The target is the Bacillus transcriptional modulator of MazE/toxin, MazF, or possibly one domain of it.

Target sequence: MILKKGMVKLSENQLVITKHQKLEEWNIRKKELAKNWIENKQSLRGRGIVQGGIYLCELGENLGSEQNSNIGEDRPVIVLSNNTINSTGENIIVAPLSKTLKFRKGTNIPKYRSHYFLFTKKYSFLTYDSAIKAEEMKAVSKVRLNKKLGEISKEDFKRIITRVNGTIS

Starting nanobody, numbered sequentially along the chain: QVQLQESGGGLVQPGGSLRLSCIASGRTFNTEMMGWFRQVPGKERTFVSGIVLEDDETYYVNSVKGRFTISRDRAKNTVYLQMNSLKPEDTAVYYCAADDSRTGGFYWGQGTQVTVSS

Every structure and every statement about binding here comes from computation, not from measurement.

The first trial is p.Tyr59Val, in the binder's CDR2, where the tyrosine lies against Asn108, Ile109 and Pro110 of a target loop. The replacement probably impairs binding severely, according to the prediction. The variant cannot be placed reliably on the target. A small, branched valine presumably covers too little of the surface spanned by the aromatic ring, and the starting design remains the parent sequence.

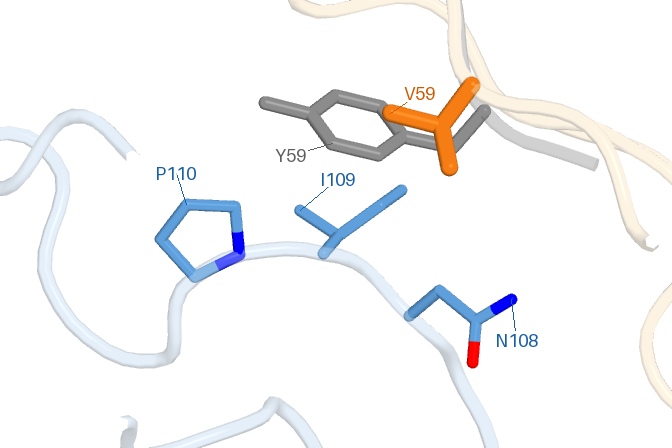
The site of p.Tyr59Val beside target Asn108, Ile109 and Pro110, with the old side chain gray, the new one orange and target residues blue. Each close-up shows one of several predicted models, with close polar atoms joined by dashes; the text goes by what most predictions agree on, which may be fewer bonds.

Trial 2 makes p.Phe106Tyr in CDR3, where the phenylalanine only grazes target Lys105 and Thr107. Modelled binding rises. Tyr106 rests against Lys105 and forms a hydrogen bond to its backbone. The likely explanation is that the added hydroxyl gives the ring a polar anchor on the target loop. The replacement enters the parent sequence.

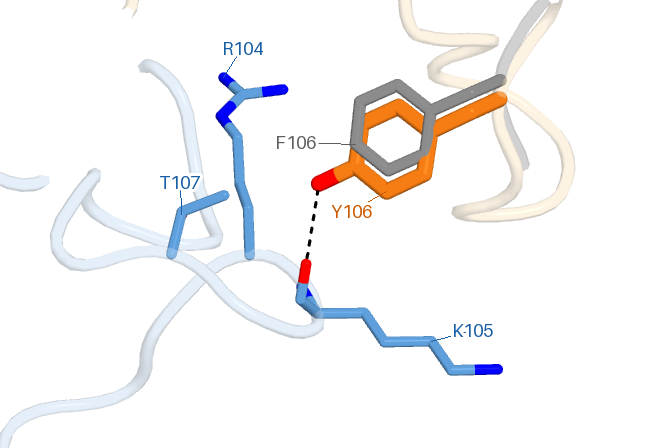
The replacement p.Phe106Tyr with target Arg104, Lys105 and Thr107.

Trial 3 is p.Glu54Asp in CDR2. The glutamate forms a salt bridge with target Arg113 and leans on Thr162 in a target helix. Compared with the parent sequence, the variant is predicted to bind about equally well. Aspartate keeps the salt bridge and lies against Arg113 but no longer reaches Thr162, so the shorter acid seems to trade one contact for another. Glu54 stays.

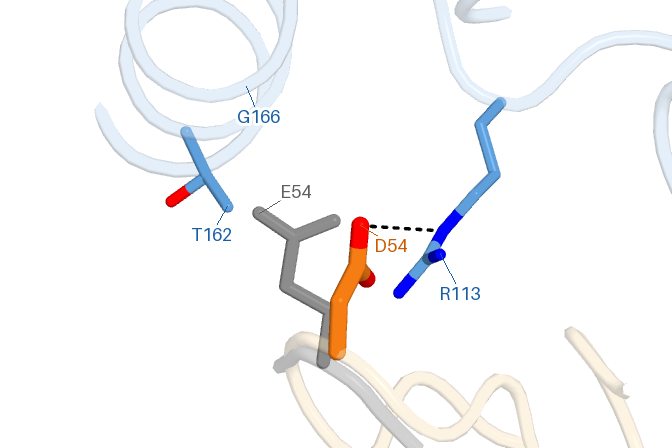
The replacement p.Glu54Asp with target Arg113, Thr162 and Gly166.

Trial 4, p.Tyr59Leu, returns to the binder ring that covers target Asn108, Ile109 and Pro110. It is expected to impair binding greatly. No dependable arrangement of the complex emerges. Leucine is longer than valine and also hydrophobic, which suggests that hydrophobicity alone cannot stand in for the broad, flat tyrosine. The parent sequence is unchanged.

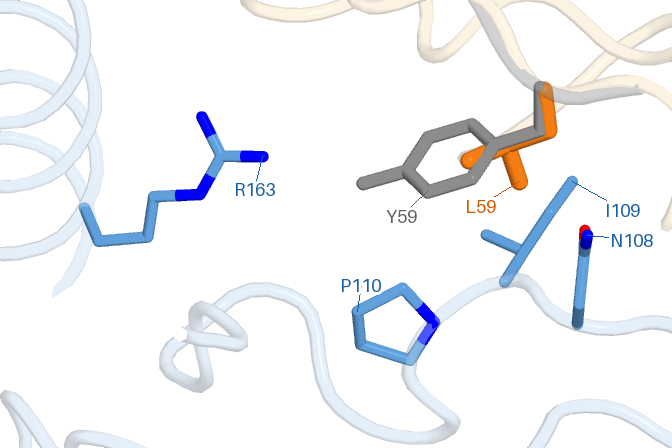
The p.Tyr59Leu variant laid onto the parent's pose, near target Asn108, Ile109, Pro110 and Arg163.

In trial 5, p.Asp99Leu replaces a CDR3 aspartate that forms a salt bridge with target Arg104. Binding drops sharply in the model. Leucine still touches the arginine but offers it no opposite charge, and the hydrogen bond from binder Tyr106 to the target Lys105 backbone also disappears. The ion pair may therefore help to position nearby parts of CDR3. Asp99 is retained.

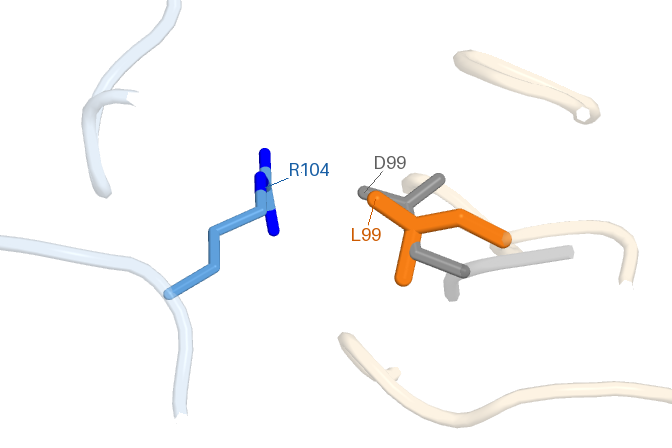
The replacement p.Asp99Leu with target Arg104.

Trial 6 combines p.Glu54Asp/p.Gly105Leu. Binder Glu54 engages target Arg113 and Thr162, while Gly105 in CDR3 has no lasting contact with the target. The variant is probably as good a binder as the parent sequence, by prediction. Asp54 pairs with Arg113 as it did alone, and Leu105 finds no steady partner, so its extra bulk apparently contributes little. Neither replacement is carried forward.

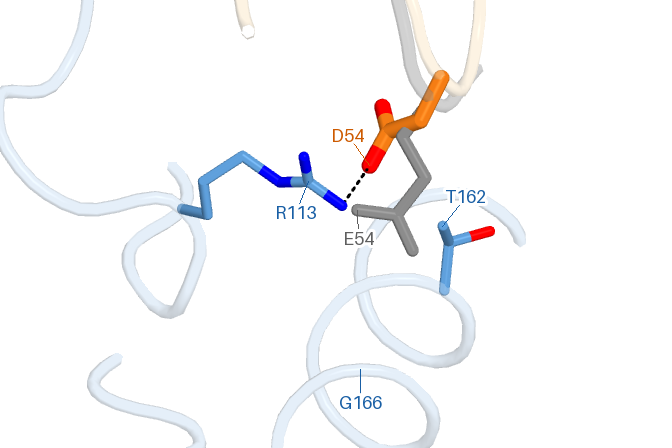
The p.Glu54Asp replacement of trial 6 with target Arg113, Thr162 and Gly166.

Trial 7 is p.Asp56Leu, at a CDR2 residue that just brushes target Arg159. It probably makes no real difference to predicted binding. Leu56 makes no persistent contact. Elsewhere, binder Glu32 gains a salt bridge with target Arg113, while binder Asp55 loses its salt bridge with Arg159 and binder Glu54 slips away from Thr162. These shifts may roughly cancel, and the parent sequence keeps Asp56.

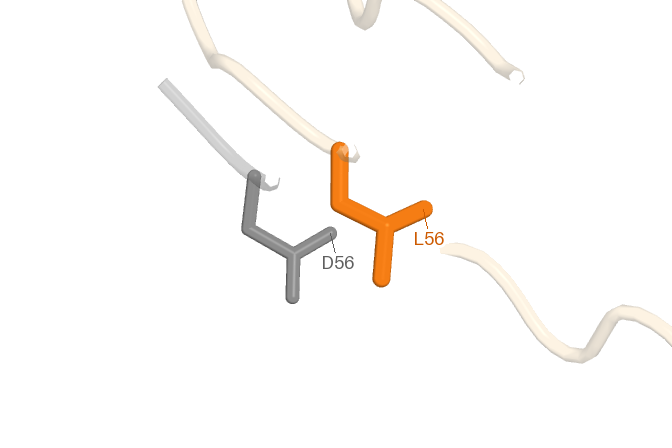
The replacement p.Asp56Leu, with no target residue near enough to be drawn.

Trial 8 joins two CDR2 replacements, p.Gly50Asn/p.Tyr59Ile. The glycine sits at the edge of contact with target Ile109, and the tyrosine covers Asn108 through Pro110. Computed binding falls steeply. The model finds no convincing way to seat the variant. Loss of the ring could be enough, given the valine and leucine results, so the effect of Asn50 cannot be separated out. Both replacements are set aside.

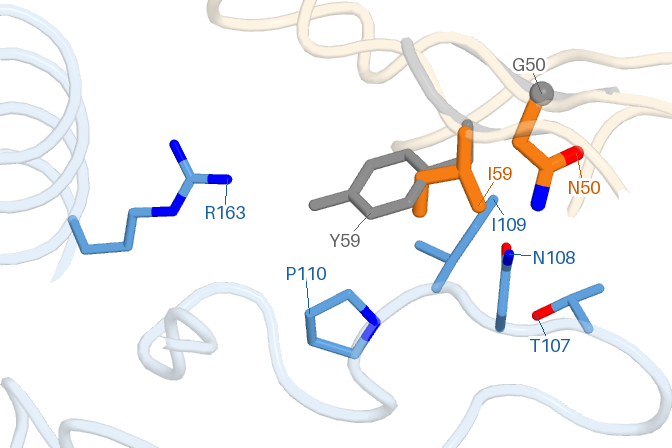
The p.Gly50Asn/p.Tyr59Ile variant laid onto the parent's pose, near target Thr107, Asn108, Ile109, Pro110 and Arg163.

Trial 9 is p.Gly50Tyr/p.Asp55Gln. Binder Gly50 scarcely meets target Ile109, whereas Asp55 in CDR2 forms salt bridges with Arg159 and Arg163 of the target helix, along with a backbone hydrogen bond to Arg159. Against the parent sequence, this variant is predicted to be much the weaker binder. Its position on the target is uncertain. A tyrosine may crowd the space beside Ile109, and neutral glutamine cannot balance the arginines, but the trial does not distinguish these causes. Neither replacement is kept.

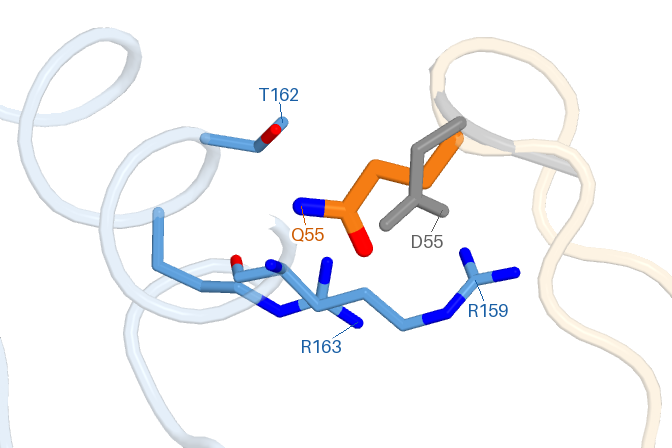
The p.Asp55Gln replacement of trial 9, laid onto the parent's pose beside target Arg159, Thr162 and Arg163.

Trial 10, p.Tyr59Lys, puts a long, charged side chain in place of the binder ring lying on target Asn108, Ile109 and Pro110. It is predicted to impair binding markedly. Again no trustworthy complex results. Lysine lacks a flat face, like the other residues tried here, and its positive charge may be an added burden near the target's arginines. Tyr59 remains.

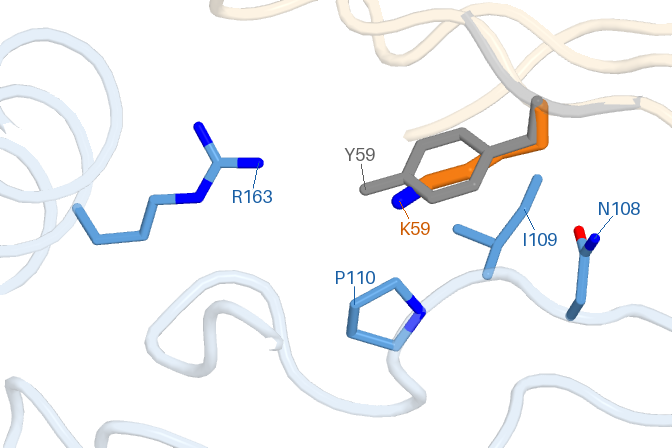
The p.Tyr59Lys variant laid onto the parent's pose, near target Asn108, Ile109, Pro110 and Arg163.

Trial 11 repeats p.Tyr59Val, now in a parent sequence carrying Tyr106, with Tyr59 still set against target Asn108 through Pro110. Modelled binding drops heavily. The variant again has no well-defined placement, so the added CDR3 hydrogen bond does not appear to compensate for the missing ring. The replacement is not adopted.

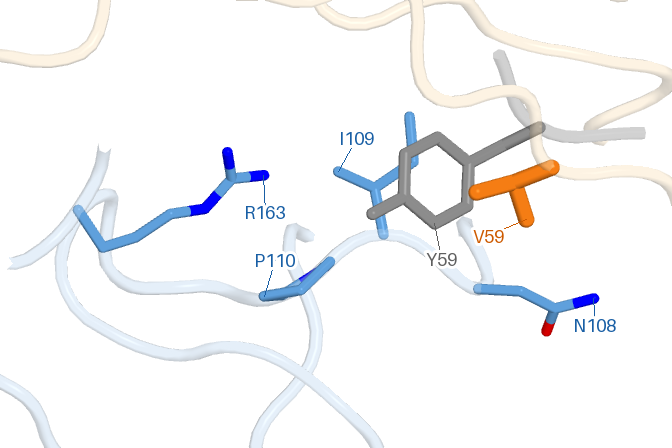
The replacement p.Tyr59Val with target Asn108, Ile109, Pro110 and Arg163.

Trial 12 makes p.Val52Leu in CDR2, where valine is only marginally in touch with target Ile109. Relative to the parent sequence, the variant is expected to be the stronger binder. Leucine settles against Ile109, which is also contacted by binder Met33, Phe47 and Tyr59. Its extra carbon probably closes a gap in this hydrophobic cluster. Leu52 joins Tyr106 in the parent sequence.

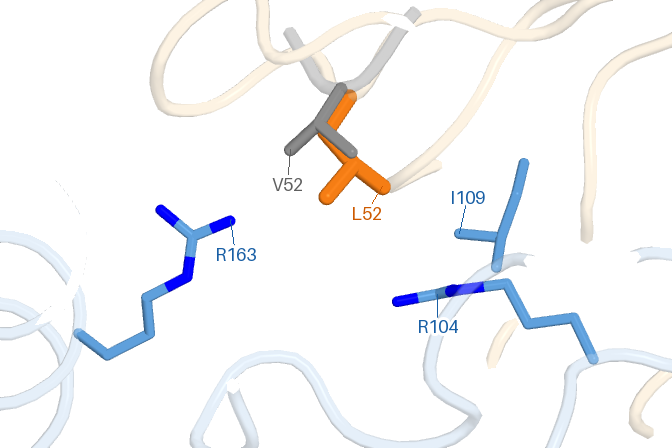
The replacement p.Val52Leu with target Arg104, Ile109 and Arg163.

Trial 13 is p.Asp99Tyr, at the binder aspartate paired with target Arg104. The prediction is that it impairs binding greatly. Tyrosine lies against the arginine, but the salt bridge is gone, and binder Tyr106 no longer rests on target Lys105. Aromatic rings often associate well with arginine, yet here the ring, like leucine, seems a poor substitute for a negative charge. Asp99 stays.

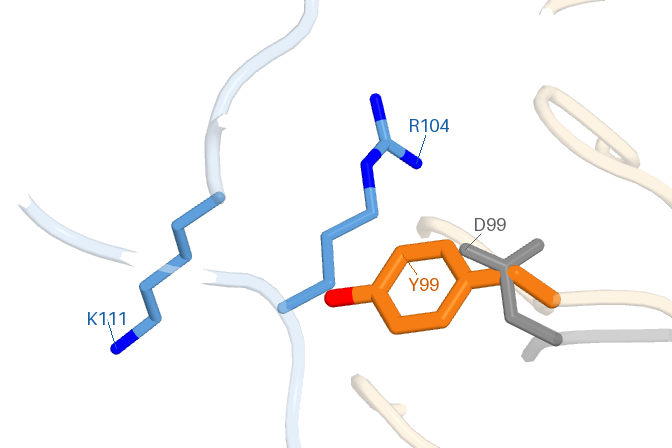
The replacement p.Asp99Tyr with target Arg104 and Lys111.

In trial 14, p.Tyr106Pro replaces the CDR3 tyrosine that rests on target Lys105 and hydrogen-bonds to its backbone. Computed binding declines sharply. Proline holds no steady contact with the target. It has neither the reach nor the hydroxyl of tyrosine, and its constrained backbone may also distort the loop. The parent sequence keeps Tyr106.

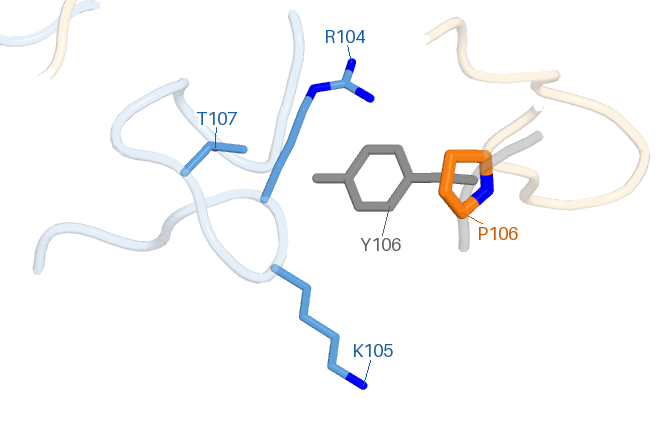
The replacement p.Tyr106Pro with target Arg104, Lys105 and Thr107.

Trial 15 combines p.Glu54Met/p.Gly104Arg. In the current parent sequence, Glu54 leans on target Thr162, and Gly104 in CDR3 lightly touches target Lys105. The variant is predicted to be the stronger binder of the two. Met54 lies against Arg113, Thr162 and Arg163, probably using its flexible, nonpolar chain to cover their hydrocarbon portions. The binder's new Arg104 forms a hydrogen bond to the backbone of target Lys111, although it also comes close to the like charge of the target's own Arg104. Either replacement, or both, could account for the gain, and both enter the parent sequence.

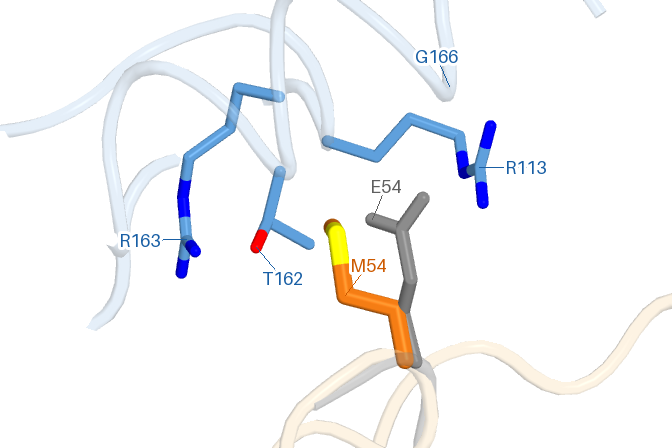
The p.Glu54Met replacement of trial 15 with target Arg113, Thr162, Arg163 and Gly166.

Trial 16 applies p.Asp99Tyr to this new parent sequence, in which the aspartate still forms its salt bridge with target Arg104. It probably impairs binding, the model indicates, though by a smaller margin than in trial 13. The ring again touches the arginine without pairing its charge. Binder Leu52 loses contact with target Ile109, and binder Arg104 loses both its hydrogen bond to target Lys111 and its closeness to target Arg104. The aspartate thus seems to support contacts beyond its own, and it is retained.

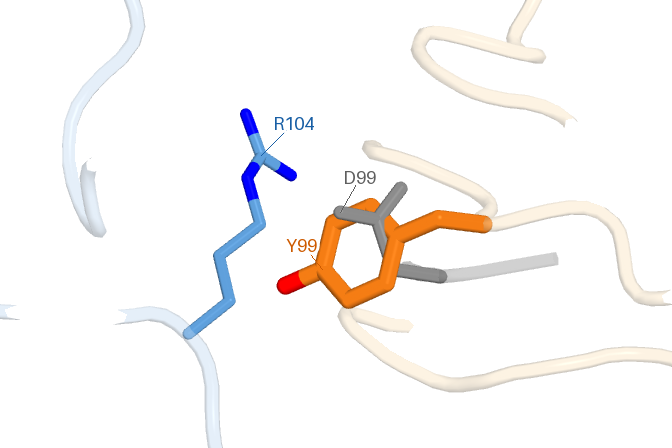
The replacement p.Asp99Tyr with target Arg104.

Trial 17 is p.Met54Ser, at the binder methionine lying across target Arg113, Thr162 and Arg163. Modelled binding drops. Serine keeps no stable contact, presumably because it has neither the reach of methionine nor the charge that lets a short aspartate engage Arg113. This shows a predicted advantage of methionine over serine, without settling how much it gains over the original glutamate. Met54 stays.

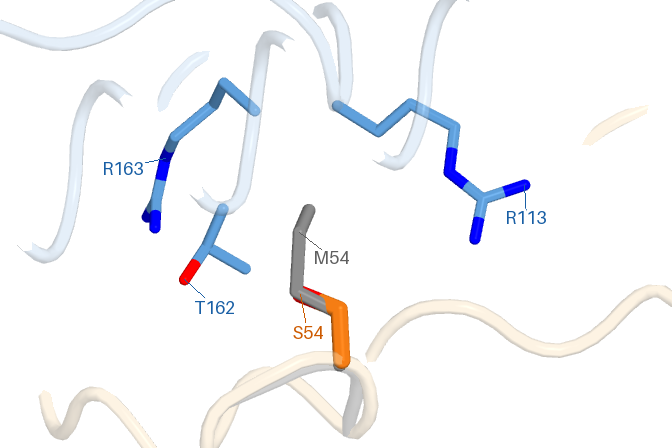
The replacement p.Met54Ser with target Arg113, Thr162 and Arg163.

The best design overall is the one from trial 15, which carries p.Val52Leu/p.Glu54Met/p.Gly104Arg/p.Phe106Tyr. It is predicted to bind far better than the starting nanobody, and its interface is modelled with confidence.

Final sequence: QVQLQESGGGLVQPGGSLRLSCIASGRTFNTEMMGWFRQVPGKERTFVSGILLMDDETYYVNSVKGRFTISRDRAKNTVYLQMNSLKPEDTAVYYCAADDSRTRGYYWGQGTQVTVSS

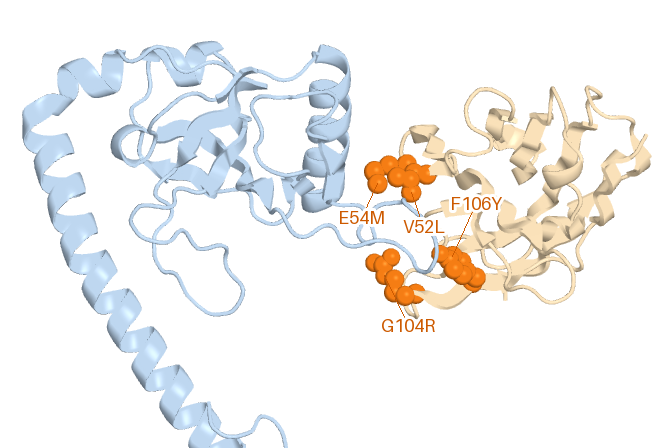
The whole final complex, with the target pale blue, the binder pale orange and the side chains that differ from the start as orange spheres.

The predictions favor a binder that covers the target's Ile109 loop with hydrophobic side chains and meets the surrounding arginines with well-placed acids. On the loop, binder position 59 calls for the broad ring of tyrosine, and position 52 does better with leucine than with valine. Binder Met33 and Phe47 complete that cluster, and Tyr60 makes a backbone hydrogen bond to target Asn108, although none of these is varied. At position 106, tyrosine is preferred, probably because it both rests on target Lys105 and bonds to its backbone.

Among the acids, binder Asp99 opposite target Arg104 has the clearest support. Binder Glu32 pairs with the same arginine, Glu57 with Arg159, and Asp55 with Arg159 and Arg163, but none is tested alone. Position 54 accepts either acid, and the favored combination places methionine there, across target Arg113, Thr162 and Arg163, together with an arginine at binder position 104 that reaches the target Lys111 backbone.

The predictions argue against aliphatic residues or lysine at binder position 59, leucine or tyrosine at 99, proline at 106, and serine in place of Met54. Replacing Gly50 remains doubtful, since it is tried only alongside other changes, each time with a large predicted loss. Leucine at 56 or 105 finds no steady partner on the target and offers no expected gain.